# Shaping a minibinder against the UPF0122 protein DBX65_08035

The target was the UPF0122 protein DBX65_08035 from Eubacteriales, possibly represented here by a single domain. The site was largely helical, taking in the target's N-terminal region, a nearby stretch ending in a loop, and two helices toward its C-terminus.

Target sequence: MFEKNLEVGLLLDFYGDILPERRREMIELYYNDDLSLAEVAEQLGVTRQAVRETVKKTETELYFYEEKLGLLRRFTEAQTCAGRIRALCEAEKDCVSPALREAIDRLCDAVGAG

The starting design was an 85-residue minibinder with three helices.

Starting sequence: SDDMARRQIERALRFAKRKLERIKENGGKPDKDDVKQFRRAQEVVVNALEFRQASPRGLSEEERRKDREAEEELDELLAQFLARL

Computed backbone of the complex, before any changes:
């Protein structure tokens, strides 16, 4: 039984725009709309086997992009770091200057900005 | 930024909910892959919520409400998952 993988869904948020439109449409129906292979096949007018093959190929491509670019991993590490810095600043806020707080705020904005 | 983190929370919660529903439908217990993926979903939600709380401009009342609801949903899904181990 073909099973969906949460990691693939996360990778779509970073790499979906560089996928060919047909493959992006199909994999988004499968992962974002959570359709079964049969439901995607019916909606797009193709066979279930064609959907299965295309989804598998697309998953492989997404993992390849992440292996080379690491955008999901880097974003995750930055989120964790930003959260920890904020917690430390709150715990020691009497010792943190306004300038340092502003710099940390700008860093957190940059981590989240496209 | 907020869009990416919010999307991650929603995706992880939807995924965990689906996984739990399938486990219930099959009458079985979570397997090793289910545990790994629930743990990953928990990590994604917790990290994204923590990042959003670090937002420089703060969160609106509506955003805080949605974040509380997401945290509550995660807790409920985890409780149901653990009960089936």

Nothing was measured in a laboratory: every structure and every effect described here was computed. Mutations always refer to the binder, and each trial was built on and compared with the current lead, initially the starting design.

## Trial 1: R7M

In binder helix 1, R7 formed a salt bridge with target D13. Under R7M, the interface was predicted to become weaker, and the mutation was dropped. The variant could not be placed reliably on the target. Methionine is long but uncharged, so the lost pairing with D13 was the likely cause.

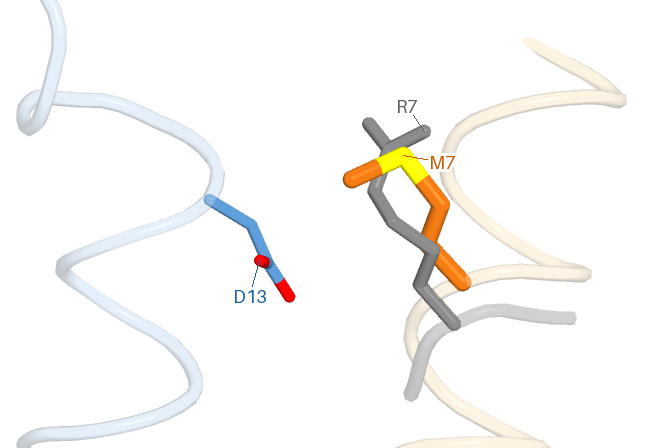
R7M beside target D13, with the old side chain in gray, the new one in orange and the target in blue. Here and below, any dashes link polar atoms that lie close in one sampled model; the discussion ignores those that don't recur across predictions.

## Trial 2: A12Y

A12, also in helix 1, only grazed target L6. For predicted binding, A12Y was very harmful, and it was discarded. No dependable binding arrangement emerged. A tyrosine ring probably needed more room than this position offered.

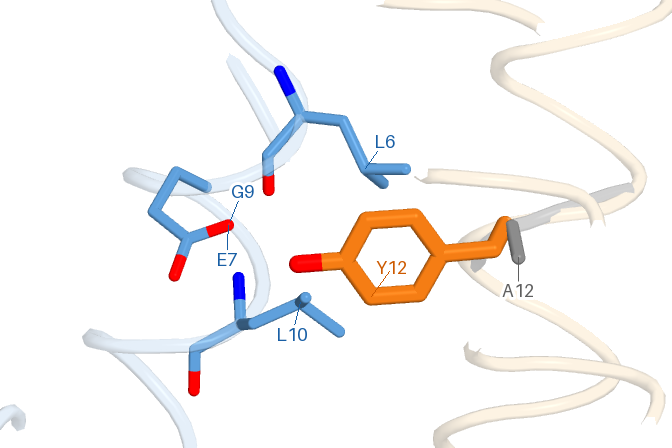
A12Y near target L6, E7, G9 and L10, with the variant laid onto the earlier design's pose.

## Trial 3: R14N/R22M/P56T

In helix 1, R14 brushed target Y31 and N32, while R22 had no lasting contact. Loop residue P56 lay against target D105 and D109. The computed outcome for target engagement was essentially no change, so the lead stayed.

N14 made no stable contact, M22 rested on target E3, and T56 met target R86 and D105. Binder R57 also settled against target D109. These contacts may have been minor, or their effects may have cancelled.

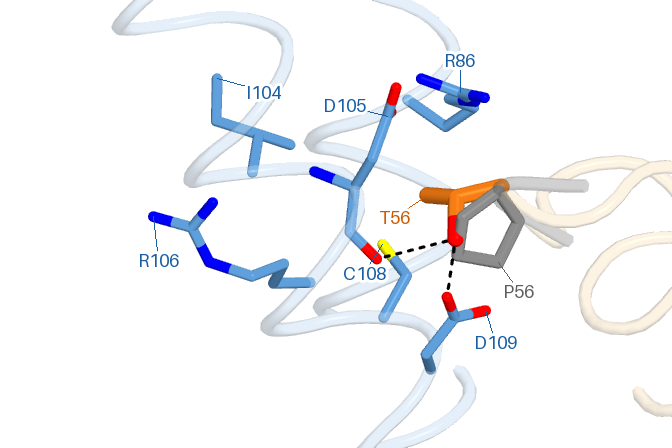
P56T among target R86, D105, C108 and D109.

## Trial 4: R11H

R11 in helix 1 packed against target L6, G9 and L10, hydrogen-bonded to N32 and the G9 backbone, and formed a salt bridge with D13. The R11H variant was predicted to bind worse and was rejected. Its position on the target was uncertain. Histidine, shorter and mostly neutral, presumably could not reproduce arginine's combination of reach, charge and hydrogen bonding.

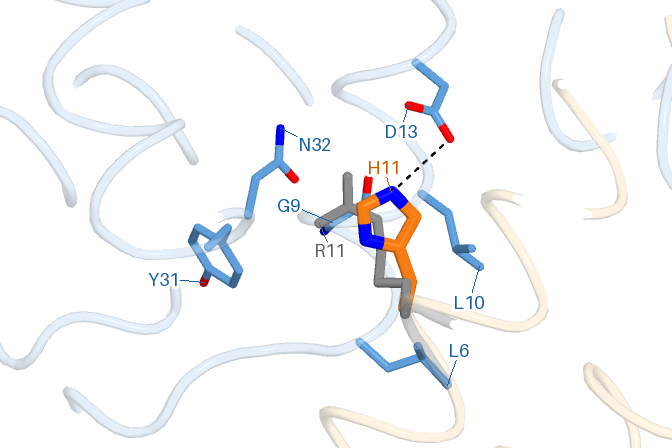
R11H with target L6, G9, L10, D13 and N32.

## Trial 5: A12Y/R18L/F51H

Helix 1 residues A12 and R18 lay by target L6 and D34 respectively, R18 forming a salt bridge. In helix 2, F51 packed against target Q79, A82 and V111. Under these mutations, the modelled interface became much weaker, and none was kept.

No reliable complex was obtained. A12Y alone had already caused a large loss, so the trial said little about the other two mutations.

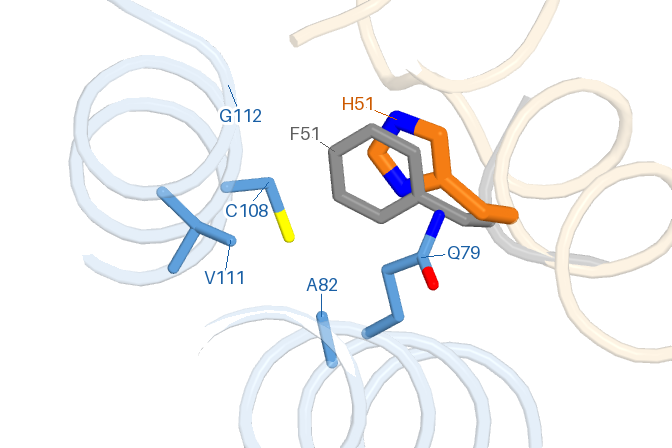
F51H near target Q79, A82 and V111, with the variant laid onto the earlier design's pose.

## Trial 6: R11F/F15Y/Q37L

R11 held its network around target G9, D13 and N32, and F15, one turn along, lay against target N5 and L6. Q37 in helix 2 hydrogen-bonded to the target's L6 backbone. For predicted binding, the combination was severely detrimental, and the lead stood.

The variant had no trustworthy placement. Phenylalanine cannot supply arginine's polar bonds, making R11F a plausible cause, although it was not isolated.

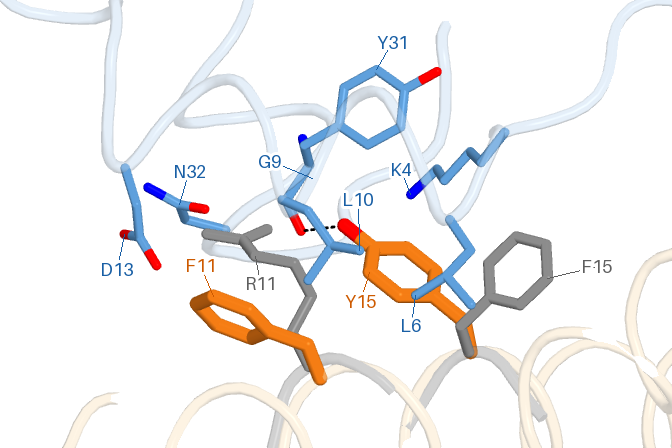
R11F and F15Y near target L6, G9, L10, D13 and N32.

## Trial 7: M4L/E50Q/E72A

M4 in helix 1 packed against target D13, F14 and F75. Neither E50 in helix 2 nor E72 in helix 3 touched the target consistently. The predicted outcome was an improvement, and this variant became the current lead.

L4 kept the same partners, while Q50 and A72 remained out of contact, so the contacts did not explain the gain. Leucine may have fitted the aromatic patch better, or removing two negative charges may have helped against an acidic site.

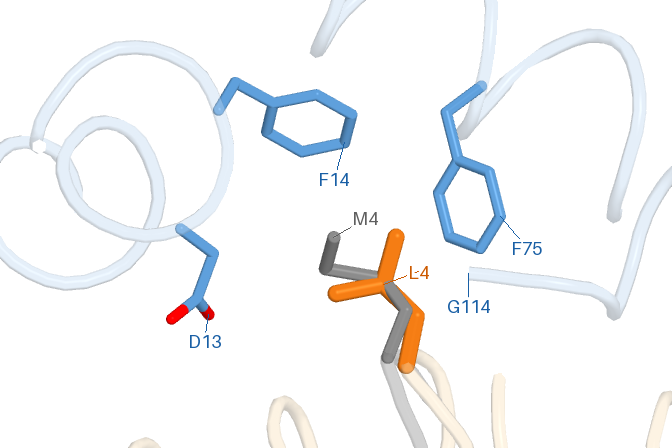
M4L beside target D13, F14 and F75.

## Trial 8: G58L

G58, in the loop after helix 2, had no persistent target contact. The G58L variant was predicted to bind better and took over as the current lead. L58 packed against target D109. Even an acidic residue offers some nonpolar surface, and covering it probably helped; replacing glycine may also have stiffened the loop.

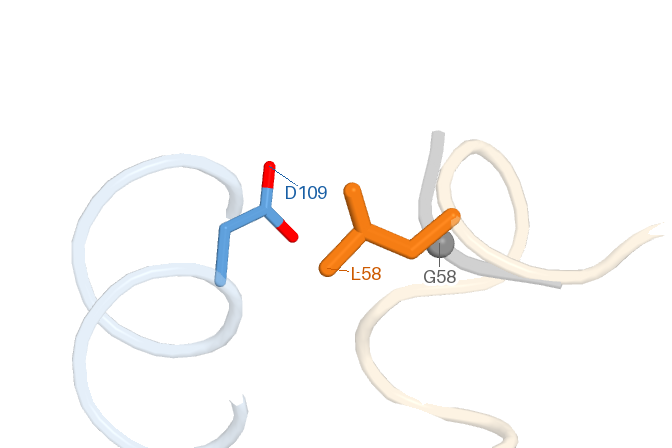
G58L beside target D109, with the old binder laid onto the new pose.

## Trial 9: A5M/A54Y/L58A

A5 in helix 1 grazed target F75 and Q79. A54 in helix 2 lay against target R86 and hydrogen-bonded to it through its backbone, while L58 covered target D109. Under these mutations, the interface was expected to weaken, and they were set aside.

M5 packed on target F75 and Q79, and Y54 on R86 and A87, but the backbone bond disappeared and A58 lost contact. Binder Q8 also lost its hold on target F75 and Q79. Added bulk apparently failed to repay these losses.

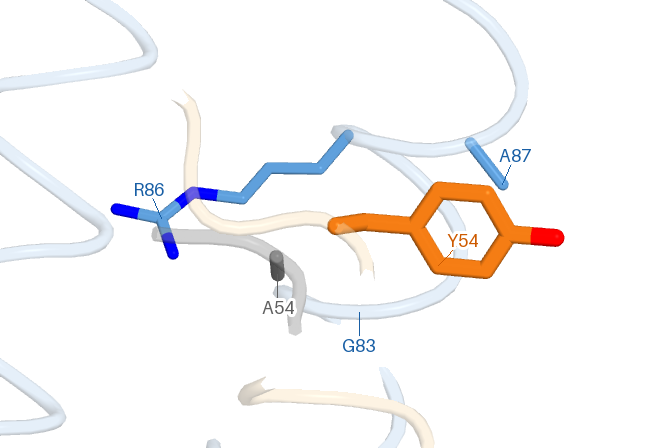
A54Y near target G83, R86 and A87, with the old binder laid onto the new pose.

## Trial 10: D2L/R40Y/Q80E

D2, at the start of helix 1, skimmed target G112 and A113. R40 in helix 2 formed a salt bridge with target E7, and Q80 in helix 3 had no stable contact. For predicted binding, the set was beneficial, and it was carried forward.

L2 packed on target G112, and their backbones formed a hydrogen bond. Y40 spread across target L6, E7 and L10, while E80 stayed clear. Binder F51 shifted from target A82 to F75, and binder S55 bonded to the target's C108 backbone. Broader packing seemingly outweighed the lost salt bridge, though no single mutation could be credited.

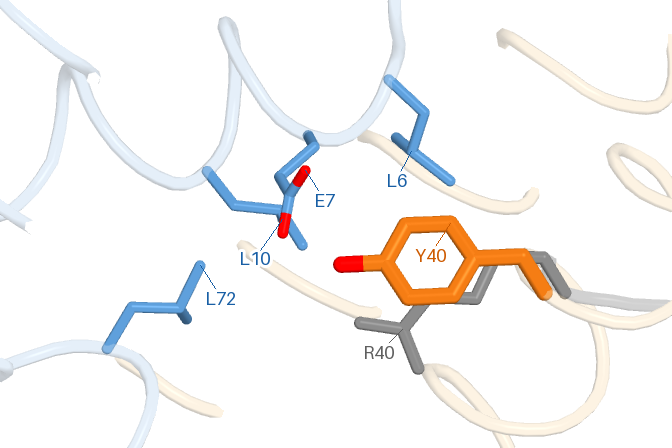
R40Y with target L6, E7, L10 and L72.

## Trial 11: A5N/R18I/Y40D

A5 lightly touched target F75 and Q79, R18 paired with target D34, and Y40 covered target L6, E7 and L10. The computed outcome was a large loss, leaving the lead unchanged.

N5 packed on target F75 and hydrogen-bonded to Q79, while binder Q8 lost its own bond to Q79. I18 touched target D34 without a salt bridge, and D40 scarcely reached target L6. A short acid seemed ill suited to two leucines and a glutamate, but the other mutations may have contributed.

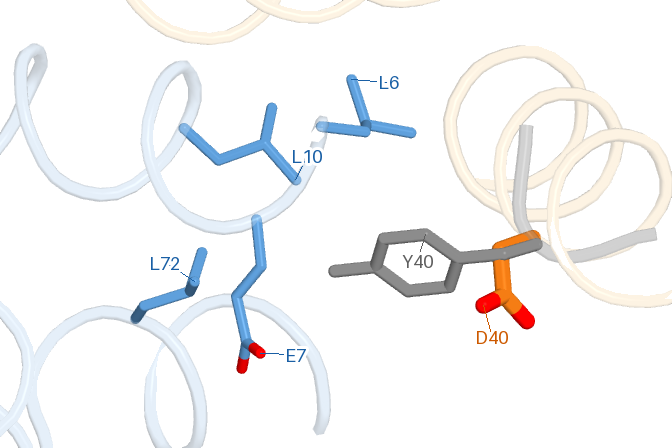
Y40D with target L6, E7, L10 and L72.

## Trial 12: A5V/I9A/N47Q

In helix 1, A5 grazed target F75 and Q79, and I9 made no regular target contact. N47 in helix 2 rested on target Q79. The variant was predicted to bind far worse and was not retained.

V5 packed on target F75, A9 remained out of contact, and Q47 only brushed target T76, Q79 and T80. Binder Q8 again lost target F75 and Q79. Crowding from position 5, or looser packing within the binder after I9A, might have shifted helix 1.

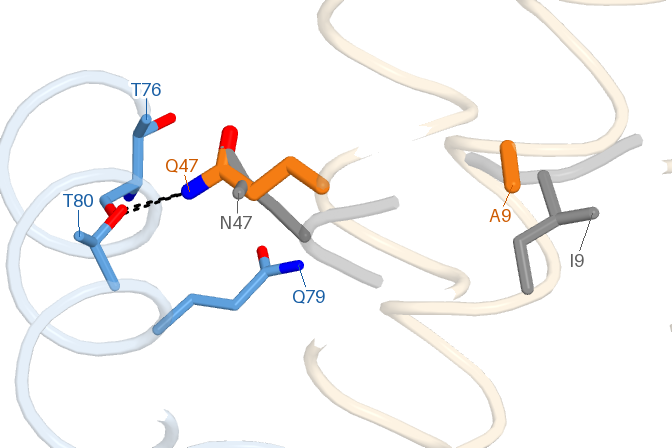
N47Q and I9A, shown with target T76, Q79 and T80.

## Trial 13: K66E

K66 in helix 3 had no sustained target contact. Under K66E, the modelled interface became neither stronger nor weaker, and the lead was kept. E66 was also out of contact, probably too distant for the charge reversal to matter.

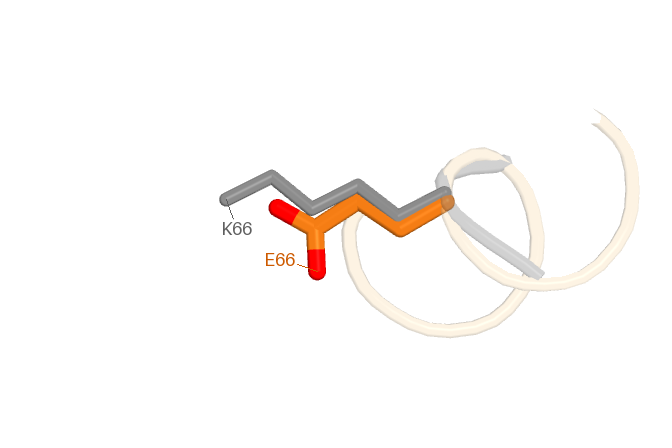
K66E, with no target residue close enough to be drawn.

## Trial 14: A41V

A41 in helix 2 made glancing contact with target L6. For predicted binding, A41V was inconsequential, and it was not adopted. V41 likewise only grazed target L6, suggesting room for a slightly larger side chain but little reward for it.

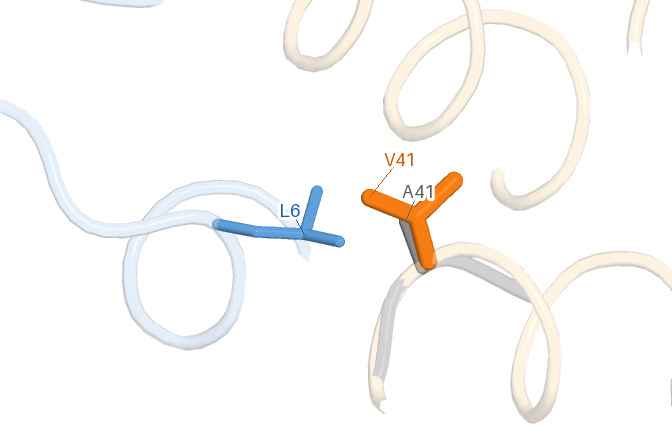
A41V beside target L6.

## Trial 15: R11H/A41T/R57S

R11 engaged target G9, L10, D13 and N32, A41 grazed target L6, and loop residue R57 formed a salt bridge with target D109. The predicted outcome was a steep loss, so the lead remained.

H11 touched target L10 and hydrogen-bonded to D13, but lacked the salt bridge and the bonds to G9 and N32. T41 still grazed target L6, and S57 lost contact. R11H had been unfavorable alone, and losing another salt bridge may have compounded the damage.

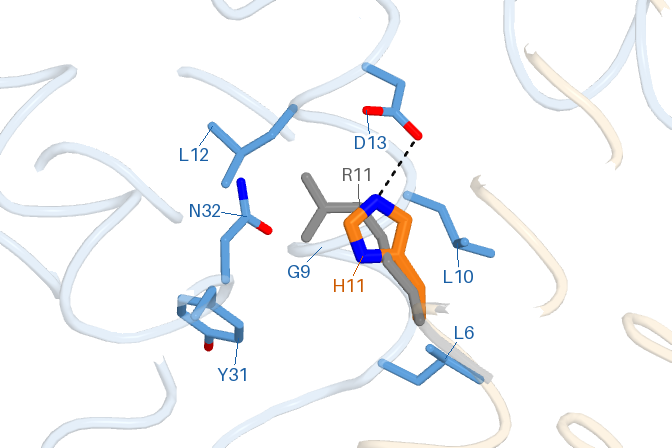
R11H among target G9, L10, D13, Y31 and N32.

## Trial 16: R14Q/Q37E/L85Q

R14 in helix 1 now hydrogen-bonded to the target's Y31 backbone, Q37 in helix 2 brushed target E3, and terminal L85 had no stable contact. The variant was predicted to bind better and became the current lead.

Q14 only skimmed target D34, E37 sat near the like-charged target E3, and Q85 stayed out of contact. These contacts did not account for the improvement.

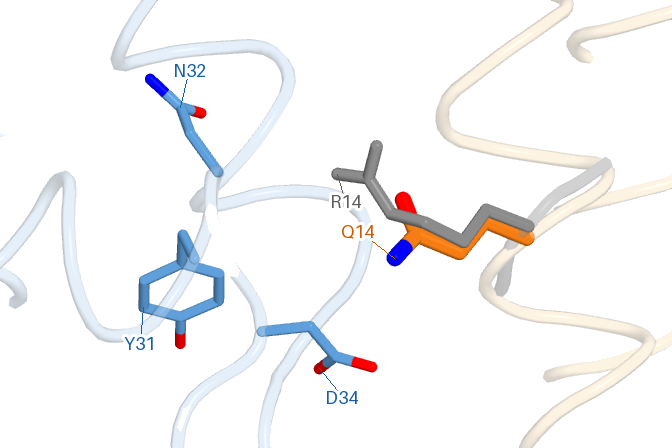
R14Q near target Y31, N32 and D34.

## Trial 17: S1L/R18A/Q50Y

The binder's terminal S1 packed on target F75 and G112 and hydrogen-bonded to the V111 and G112 backbones. R18 paired with target D34, and Q50 in helix 2 grazed target G83. Under these mutations, the predicted interface became far weaker, and they were discarded.

L1 packed on target F75, V111 and G114, gaining a backbone bond to G114 but losing the bond to V111. Y50 lay against target G83, and A18 lost contact. The missing salt bridge was a plausible cause: every replacement of R18 accompanied a large loss, though none was tested alone.

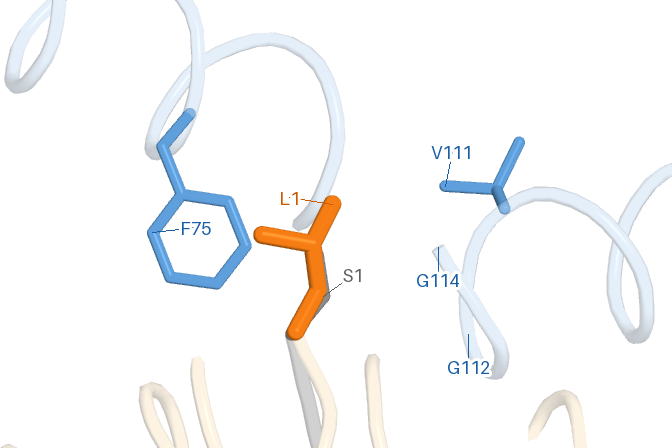
S1L beside target F75, V111, G112 and G114.

## The final design

The best design came from trial 16 and carried D2L/M4L/R14Q/Q37E/R40Y/E50Q/G58L/E72A/Q80E/L85Q. It was predicted to bind far better than the start, with a confidently modelled interface.

Final sequence: SLDLARRQIERALQFAKRKLERIKENGGKPDKDDVKEFRYAQEVVVNALQFRQASPRLLSEEERRKDREAEAELDELLAEFLARQ

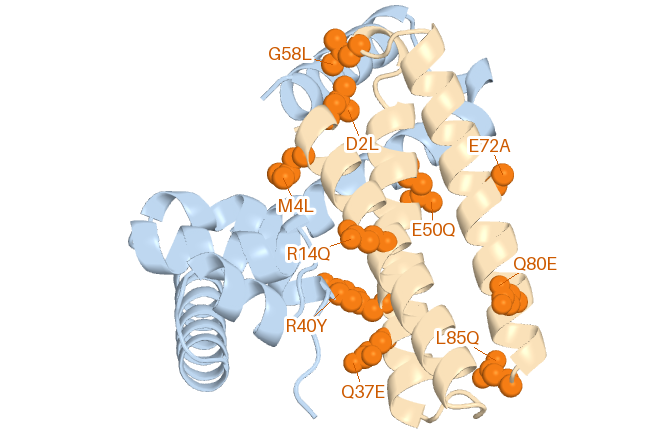
The final complex, with the target in pale blue, the binder in pale orange and side chains that differ from the start as orange spheres.

## What the predictions favored against this target

The predictions favored arginines at binder positions 7 and 11, both paired with target D13, and a leucine at 58 over target D109. Single mutations supported each choice. Further positive charges, at 18 facing target D34 and at 57 facing D109, had support only from combined mutations.

Between these charges, the favored designs used nonpolar and aromatic packing: binder L4 on target F14 and F75, Y40 on target L6 and L10, F51 on target F75 and V111, and L2 on target G112. They also preserved the hydrogen bond from binder Q8 to target Q79.

The predictions argued against removing charge at binder positions 7 and 11, or placing a bulky ring at 12, where alanine fitted against target L6. Less certainly, they disfavored an acid at 40 and larger residues at 5 and 54.